Shaping a minibinder against a Vibrio N-acetyltransferase

We begin with an 81-residue minibinder that lay with its beta strands against a helical surface of its target, an N-acetyltransferase from Vibrio. The structures and the changes in binding all came from computational prediction, not from laboratory measurement.

The target sequence, possibly one domain of the protein, was: MPFTIEPITHKHIDSVAKVIFDSFASNQVDSEHVNEEFLDYLTYMSVTNVESNLGYVAVDSNNEIIAGVLCCDLKEALSFDNADDDSMMAILKELNSKYFETLTVPERSYLQVKFIGVRNDHSGQGIASALINAALNNGRALGFRFVQAESAGSRSQYVFERMGFSAKASVKYDEFLFNGTKPFHATEEHQSIKLMIKKL

The starting binder was: LRFVSAIYEDDGESYRIVGIMMKEKDGIFEYSIIGPNGPIIVTVEIDEDEKRVRVISVISDSPKNERILRVWLEELLRELQ

Folding the sequences together gives this model.
């Protein structure tokens, strides 16, 4: 199936947010986090990616959005993290602190590949790799020197590894505590979340 | 209200303007608003009982954001109803 990779624009916002949302819904680590608020967040991230020119979509021959990648400057992602009341933010904060605690993250140094989703009926066609490549090529041209991803499961971890990312930190879902309880449950394909880093 | 989204119309084109709550304390809310003329940081006091919003401060690099902020604040007010 032919597809093209395009920078994200305003006309793509609702479609790409929905595609990514549906992709996460079918690969649940925590079903309570795949909710209306998460779709709102994906819409927000899609708007930010139109304005930043960091994100990309894959379109088919009918101009339908079949996949997307949303990115940000990691410096900005770290600056608004509020982990006290959100278990997903808490696990991401713990994951990132294992590597970045003693490092300075300047503006425009780490490109974050934040969200990537492919329609289930288009999986296995190299679309995710093509989107990641486009984002990384653009990030390199903009002066980013590293790329970071927070990879939630073995399938995405494998894709990132094949693309030259290395796992620099990990948090196991079955061991993570939030306010004294375990908010996440490991599955065969989702044992840990990994911090994946590549030099550009 | 964690996310507030409004539609801004300019010269025949429509833009989605999205704000996300960054901080909340004692009825004081800070929102980061993303749109076509760069970011806006707005701090508001929200009285949920009286359904009122008072702007405390605005940080923006563009005077073009004045109309965008007004449209976004009208949507925030509507969502309080």
């Amino acid at each position: 199936m032919p597809f093209t990779i395009e920078p994200i624009t305003h006309k793509h916002i609702d479609s790409v947010a929905k595609v990514i949302f549906d992709s996460f819904a079918s690969n649940q680590v925590d079903s309570e986090h795949v909710n209306e608020e998460f779709l709102d967040y994906l819409t927000y991230m899609s708007v930010t990616n139109v304005e930043s020119n960091l994100g990309y979509v894959a379109v088919d021959s009918n101009n339908e959005i079949i996949a997307g990648v949303l990115c940000c400057d990691l410096k900005e992602a770290l600056s608004f993290d509020n982990a006290d009341d959100d278990s997903m933010m808490a696990i991401l904060k713990e994951l990132n602190s294992k590597y970045f605690e003693t490092l300075t993250v300047p503006e425009r140094s780490y490109l974050q590949v934040k969200f990537i989703g492919v329609r289930n009926d288009h999986s296995g066609q190299g679309i995710a790799s093509a989107l990641i490549n486009a984002a990384l090529n653009n990030g390199r041209a903009l002066g980013f020197r590293f790329v970071q991803a927070e990879s939630a499961g073995s399938r995405s971890q494998y894709v990132f590894e094949r693309m030259g990312f290395s796992a620099k930190a990990s948090v196991k879902y079955d061991e993570f505590l939030f306010n004294g309880t375990k908010p996440f449950h490991a599955t065969e394909e989702h044992q840990s979340i990994k911090l994946m880093i590549k030099k550009l | 209200l964690r996310f507030v989204s409004a539609i801004y119309e300019d010269d025949g084109e429509s833009y989605r303007i999205v704000g996300i709550m960054m901080k909340e304390k004692d009825g004081i809310f800070e929102y980061s608003i993303i749109g076509p003329n760069g970011p806006i940081i707005v701090t508001v006091e929200i009285d949920e009982d009286e359904k009122r919003v008072r702007v405390i401060s605005v940080i923006s690099d563009s005077p073009k954001n004045e109309r965008i902020l007004r449209v976004w604040l009208e949507e925030l007010l509507r969502e309080l109803q």

On the binder's first strand, Phe3 rested against target Glu37, Asp40, Tyr41 and Tyr44, while the neighbouring loop residue Arg2 formed a salt bridge with target Glu37. Along the second strand, Tyr15 met target His10, and Arg16 paired with target Asp14 while leaning on Val47. Further along, binder Val18 touched target Tyr44 and Val47, and binder Ile20 touched target Tyr41 and Tyr44. From the third strand, Ile34 covered target Tyr44, Val47, Thr48 and Glu51. Each step altered the best design so far, which I will call the current lead.

The first step was Met22Ile, and for this binder it was predicted to be binding-neutral. Neither methionine nor isoleucine at this second-strand position kept a steady contact with the target, which probably explains the indifference. The starting design remained the current lead.

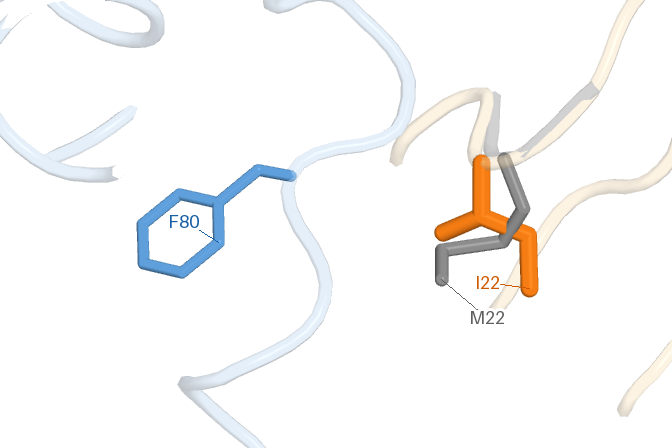
Met22Ile is shown with target Phe80, with the old side chain in gray, the new one in orange and the target in blue. In every panel, a dashed line is a polar contact in that particular model; the description keeps to bonds found in a majority of the models.

Judged against the current lead, Tyr15Glu/Arg16Lys conferred diminished predicted binding. The variant could not be placed reliably, so its contacts were unknown. Removing the ring from target His10 or altering the partner of target Asp14 could each have mattered, but the pair did not separate them.

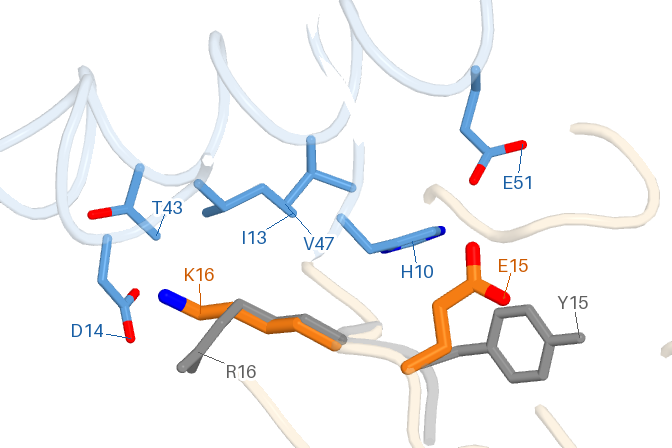
Tyr15Glu/Arg16Lys is laid onto the earlier design's pose, with target residues including His10, Asp14 and Val47.

Predicted affinity following Ile20Arg turned out higher. Isoleucine had touched target Tyr41 and Tyr44, whereas arginine here touched only Tyr44. Elsewhere, binder Arg2 gained packing against target Glu37, and binder Arg16 against target Ile13. Arginine's flat, positive tip can lie well against aromatic rings, and its charge may have suited this acidic surface. The substitution was carried forward.

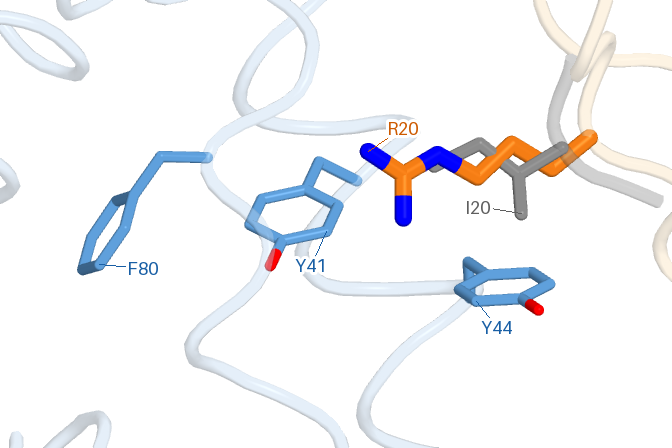
Ile20Arg is shown with target Tyr41, Tyr44 and Phe80.

With Phe3Met in place, the modelled binder engaged the target far worse than the current lead did. Phenylalanine had spanned target Glu37, Asp40, Tyr41 and Tyr44, and with methionine no dependable arrangement emerged. Both are hydrophobic, so the site seemed to need something more, perhaps the breadth and rigidity of a ring.

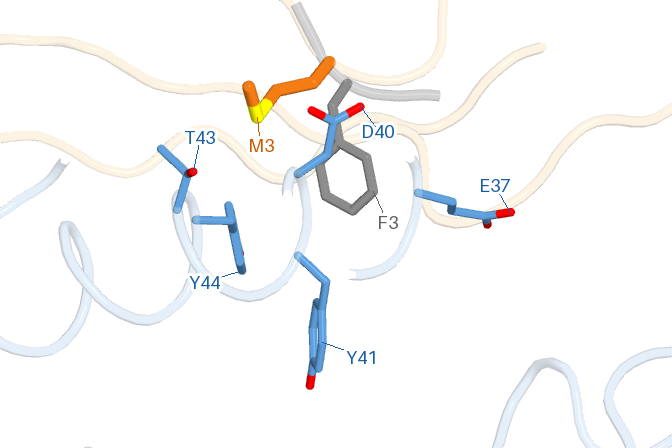
Phe3Met is shown with target Glu37, Asp40, Tyr41, Thr43 and Tyr44.

When the binder carried Ile34Lys, its computed affinity held steady. Lysine kept isoleucine's contacts with target Tyr44 and Val47 but lost Thr48. Meanwhile binder Ser32 gained a hydrogen bond to target Tyr44, and binder Pro36 reached target His10. Gains and losses may have cancelled, and Ile34 stayed.

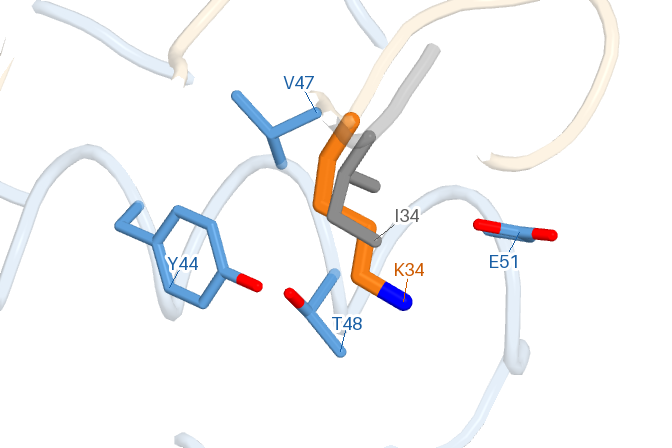
Ile34Lys is shown with target Tyr44, Val47, Thr48 and Glu51.

At the same position, the Ile34Leu substitution reduced predicted affinity. Where isoleucine had covered target Tyr44, Val47 and Thr48, leucine retained only Tyr44. The two are isomers, so moving the branch point apparently spoiled the fit. Lysine, despite its charge, had preserved more of that packing.

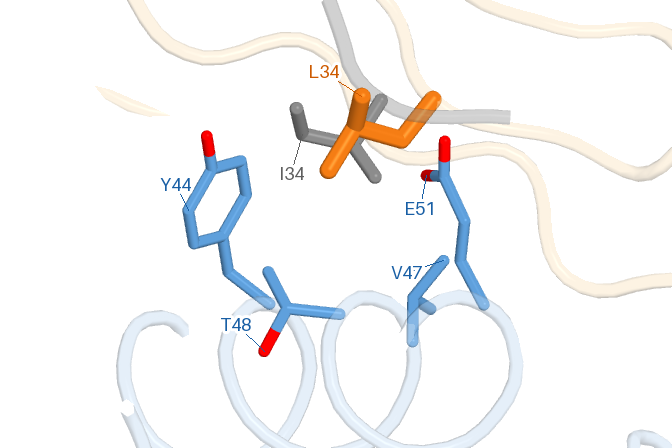
Ile34Leu is shown with target Tyr44, Val47, Thr48 and Glu51.

The next step, Ser32Tyr, was binding-neutral in the prediction. Serine on the third strand only grazed target Tyr44, and tyrosine did no more. Placing one aromatic ring near another did not guarantee that they would pack together, and the substitution was not kept.

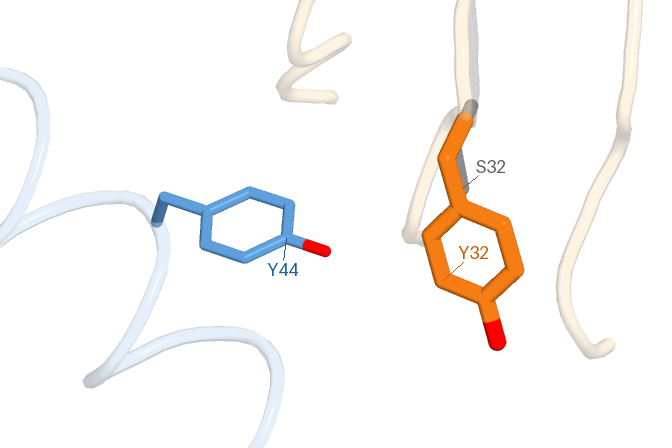
Ser32Tyr is shown with target Tyr44.

Against the current lead, Phe3Val/Arg20Leu conferred greatly diminished predicted binding. The pair removed the ring lying along target Glu37 to Tyr44 and the arginine beside target Tyr44, leaving the binder's position uncertain. The earlier methionine result made the loss of Phe3 a likely contributor, though both changes could have hurt.

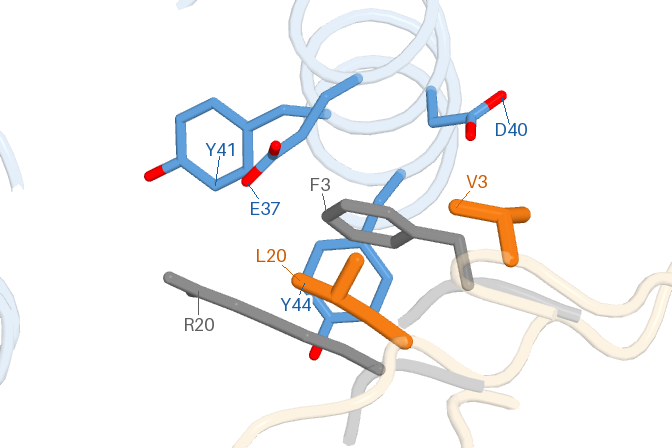
Phe3Val/Arg20Leu is shown with target Glu37, Asp40, Tyr41 and Tyr44.

Computed affinity following Ser14Gln/Arg20Asp turned out far lower. Binder Ser14 had only brushed target His10, while Arg20 had rested on target Tyr44, and the variant had no trustworthy placement. A short, negative side chain would plausibly be unwelcome on an acidic helix, but its effect was not isolated from that of the glutamine.

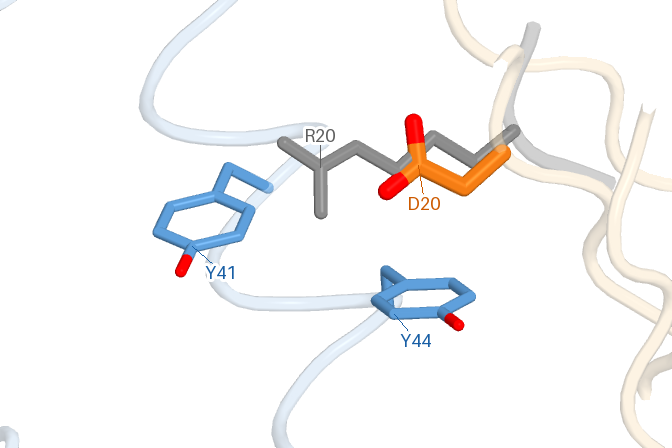
Arg20Asp is shown with target Tyr41 and Tyr44.

With Phe3Pro/Gly35Ile in place, the target was predicted to be engaged far worse than by the current lead. No reliable contacts could be read. Proline removed the ring beside target Tyr41 and Tyr44, and it lacks the backbone hydrogen that strands use for pairing. Isoleucine added bulk to a loop that had skimmed target Glu51. Either could have contributed.

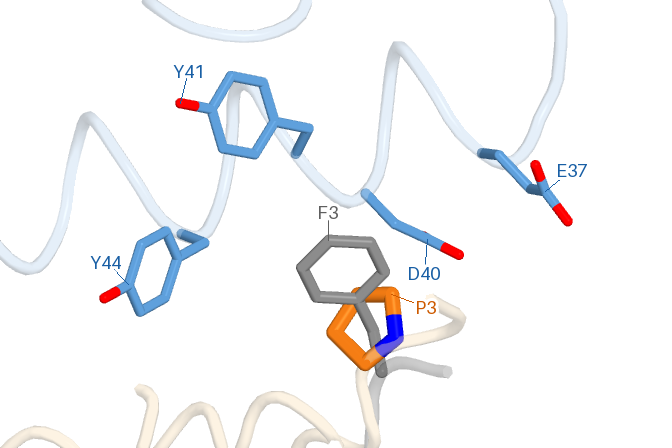
Phe3Pro is shown with target Glu37, Asp40, Tyr41 and Tyr44.

When the binder carried Ser32Trp, its expected affinity held steady. Even this large ring made only the glancing contact with target Tyr44 that serine had made. Binder Arg16 lost its packing against target Ile13, without an evident net cost, and the current lead was unchanged.

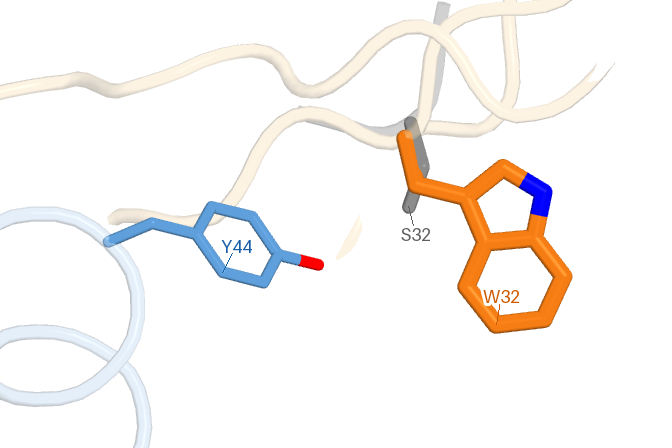
Ser32Trp is shown with target Tyr44.

The Ser32Lys substitution enhanced predicted affinity for the target. Lysine, like serine, scarcely reached target Tyr44, so the contacts did not explain the gain. Longer-range attraction to the acidic surface is one possibility, consistent with the lack of benefit from uncharged tyrosine and tryptophan. Lys32 joined Arg20 in the current lead.

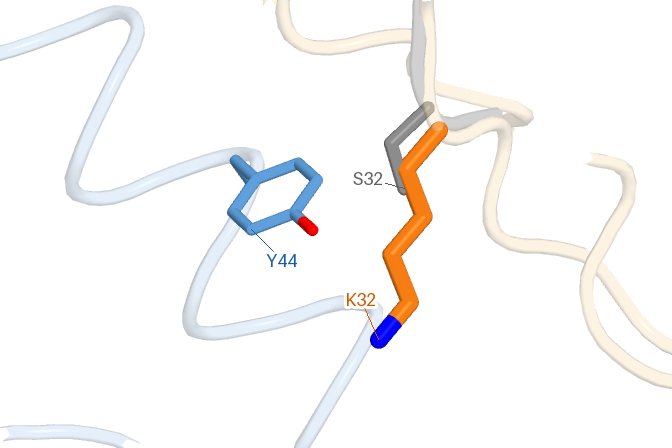
Ser32Lys is shown with target Tyr44.

For this binder, Val18Tyr was predicted to hinder binding severely. Valine had sat against target Tyr44, between binder Arg16 and Arg20 on the same face of the strand. The tyrosine variant found no convincing fit, which suggested that there was too little room for its ring.

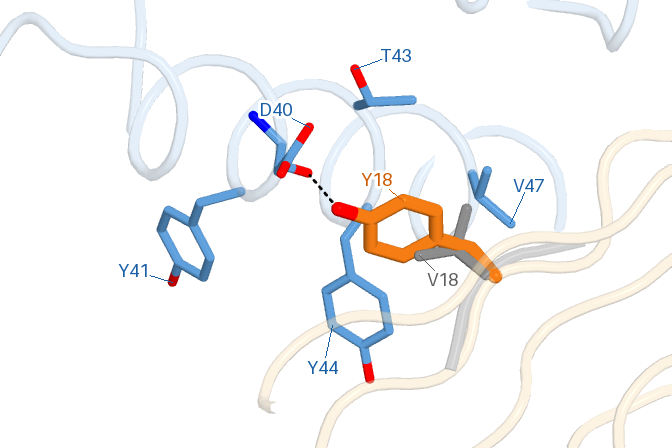
Val18Tyr is shown with target Asp40, Tyr41, Thr43, Tyr44 and Val47.

Judged against the same lead, Val18Phe conferred sharply diminished binding in the prediction. Again, valine's contact with target Tyr44 gave way to an uncertain complex. Phenylalanine lacks tyrosine's hydroxyl, so bulk was the more likely problem in both cases.

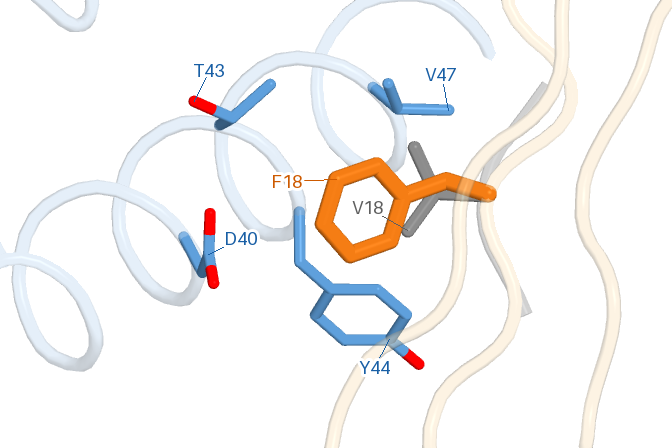
Val18Phe is shown with target Asp40, Thr43, Tyr44 and Val47.

Modelled affinity following Phe3Met/Lys32Tyr turned out far lower. The binder gave up both the ring spanning target Glu37 to Tyr44 and the lysine near Tyr44, and it could not be positioned with confidence. Phe3Met alone had already been very damaging, making it the stronger suspect, although losing the lysine may have added to the cost.

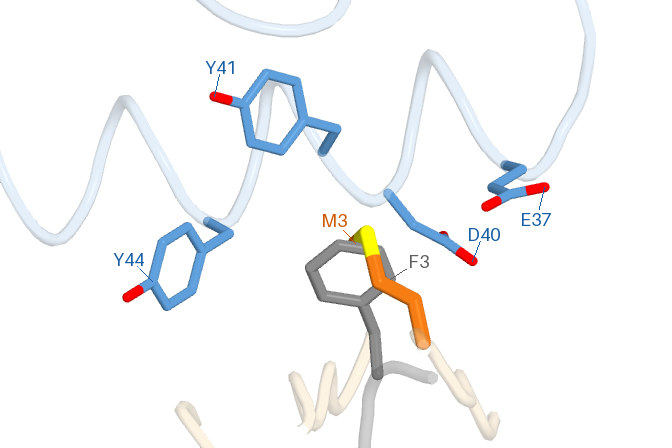
Phe3Met is shown with target Glu37, Asp40, Tyr41 and Tyr44.

With Arg20Leu alone in place, predicted engagement of the target was worse than with the current lead. Arginine in this lead reached both target Tyr41 and Tyr44, while leucine reached only Tyr44. Arginine had now outranked isoleucine and leucine, suggesting that its length or charge offered something that simple hydrophobic packing did not.

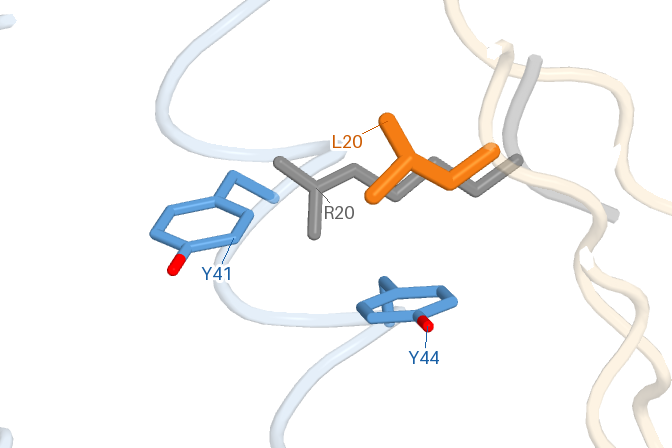
Arg20Leu is shown with target Tyr41 and Tyr44.

When the binder carried Phe3Tyr/Arg16Pro, its predicted affinity fell steeply. Its placement was unresolved. Proline removed the side chain that had paired with target Asp14 and lain against Ile13 and Val47, and it may also have distorted the strand. Tyrosine added a hydroxyl to the ring near target Glu37 and Asp40, and whether that alone would be tolerated remained open.

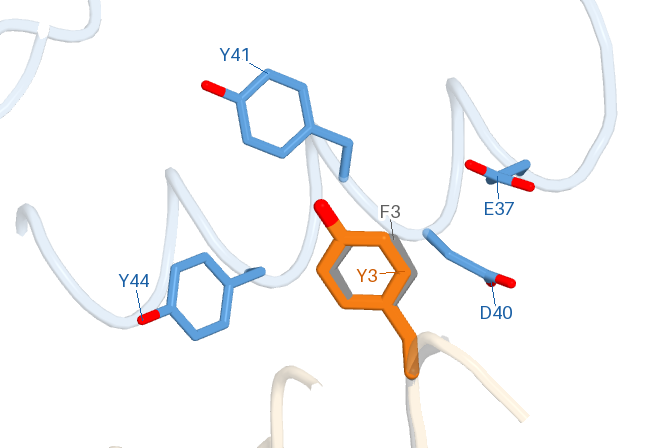
Phe3Tyr is shown in the variant laid onto the earlier design's pose, with target Glu37, Asp40, Tyr41 and Tyr44.

The Val18Ala/Gly35Thr substitutions enhanced computed affinity. Valine in the current lead had touched only target Tyr44, yet the smaller alanine touched both Tyr44 and Val47. In the loop, glycine had brushed target Val47 and Glu51, and threonine brushed only Glu51. Alanine may have let the sheet settle closer, which would fit the results with large rings there, but neither substitution was tested alone. Both were kept.

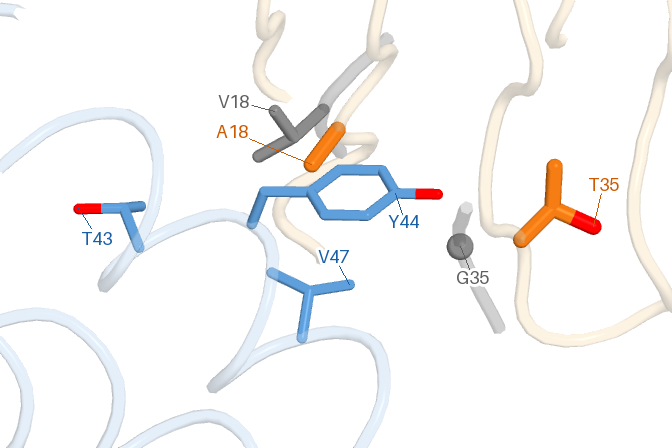
Val18Ala/Gly35Thr is shown with target Thr43, Tyr44 and Val47.

That step gave the best design of the series, Val18Ala/Ile20Arg/Ser32Lys/Gly35Thr. It ranked far above the start in predicted binding, and its interface was modelled with confidence.

Its sequence was: LRFVSAIYEDDGESYRIAGRMMKEKDGIFEYKIITPNGPIIVTVEIDEDEKRVRVISVISDSPKNERILRVWLEELLRELQ

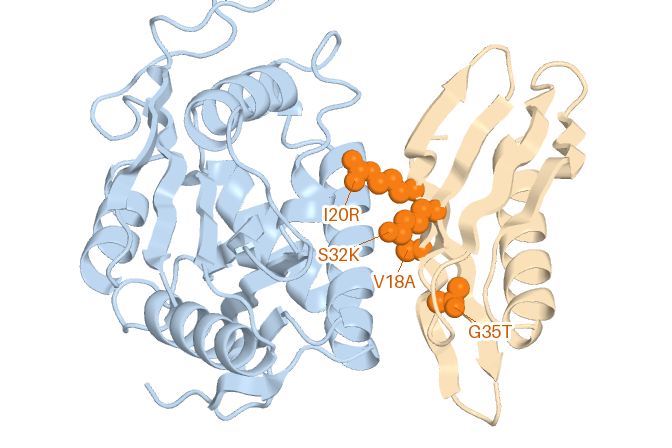
The whole final complex is shown with the target in pale blue, the binder in pale orange and the side chains that differ from the start as orange spheres.

So what did this target want from a binder? The predictions favored a sheet fitted closely around target Tyr44. At binder position 3 they favored phenylalanine, lying across target Glu37, Asp40, Tyr41 and Tyr44. Every variant without it fared far worse, although only methionine was tried alone. Position 18 called for a small side chain, with alanine ranking best when accompanied by Thr35. Position 20 did best with arginine against the target's Tyr41 and Tyr44. Position 34 seemed to need a side chain reaching both target Tyr44 and Val47, as isoleucine and lysine did.

Around that centre, the predictions favored positive charge in particular places. Binder Arg2 and Arg16 kept their salt bridges to target Glu37 and Asp14, and Lys32 helped with hardly any direct contact. Binder Tyr15 stayed against target His10, though its contribution, like those of Arg2 and Arg16, was never isolated. Aromatic rings at position 32 and isoleucine at 22 brought no benefit. The choices to avoid, on these predictions, were replacing Phe3, putting a large ring at 18, and putting leucine at 20 or 34. With less certainty, because they came in pairs, the same went for proline in the contacting strands and acidic side chains at 15 or 20.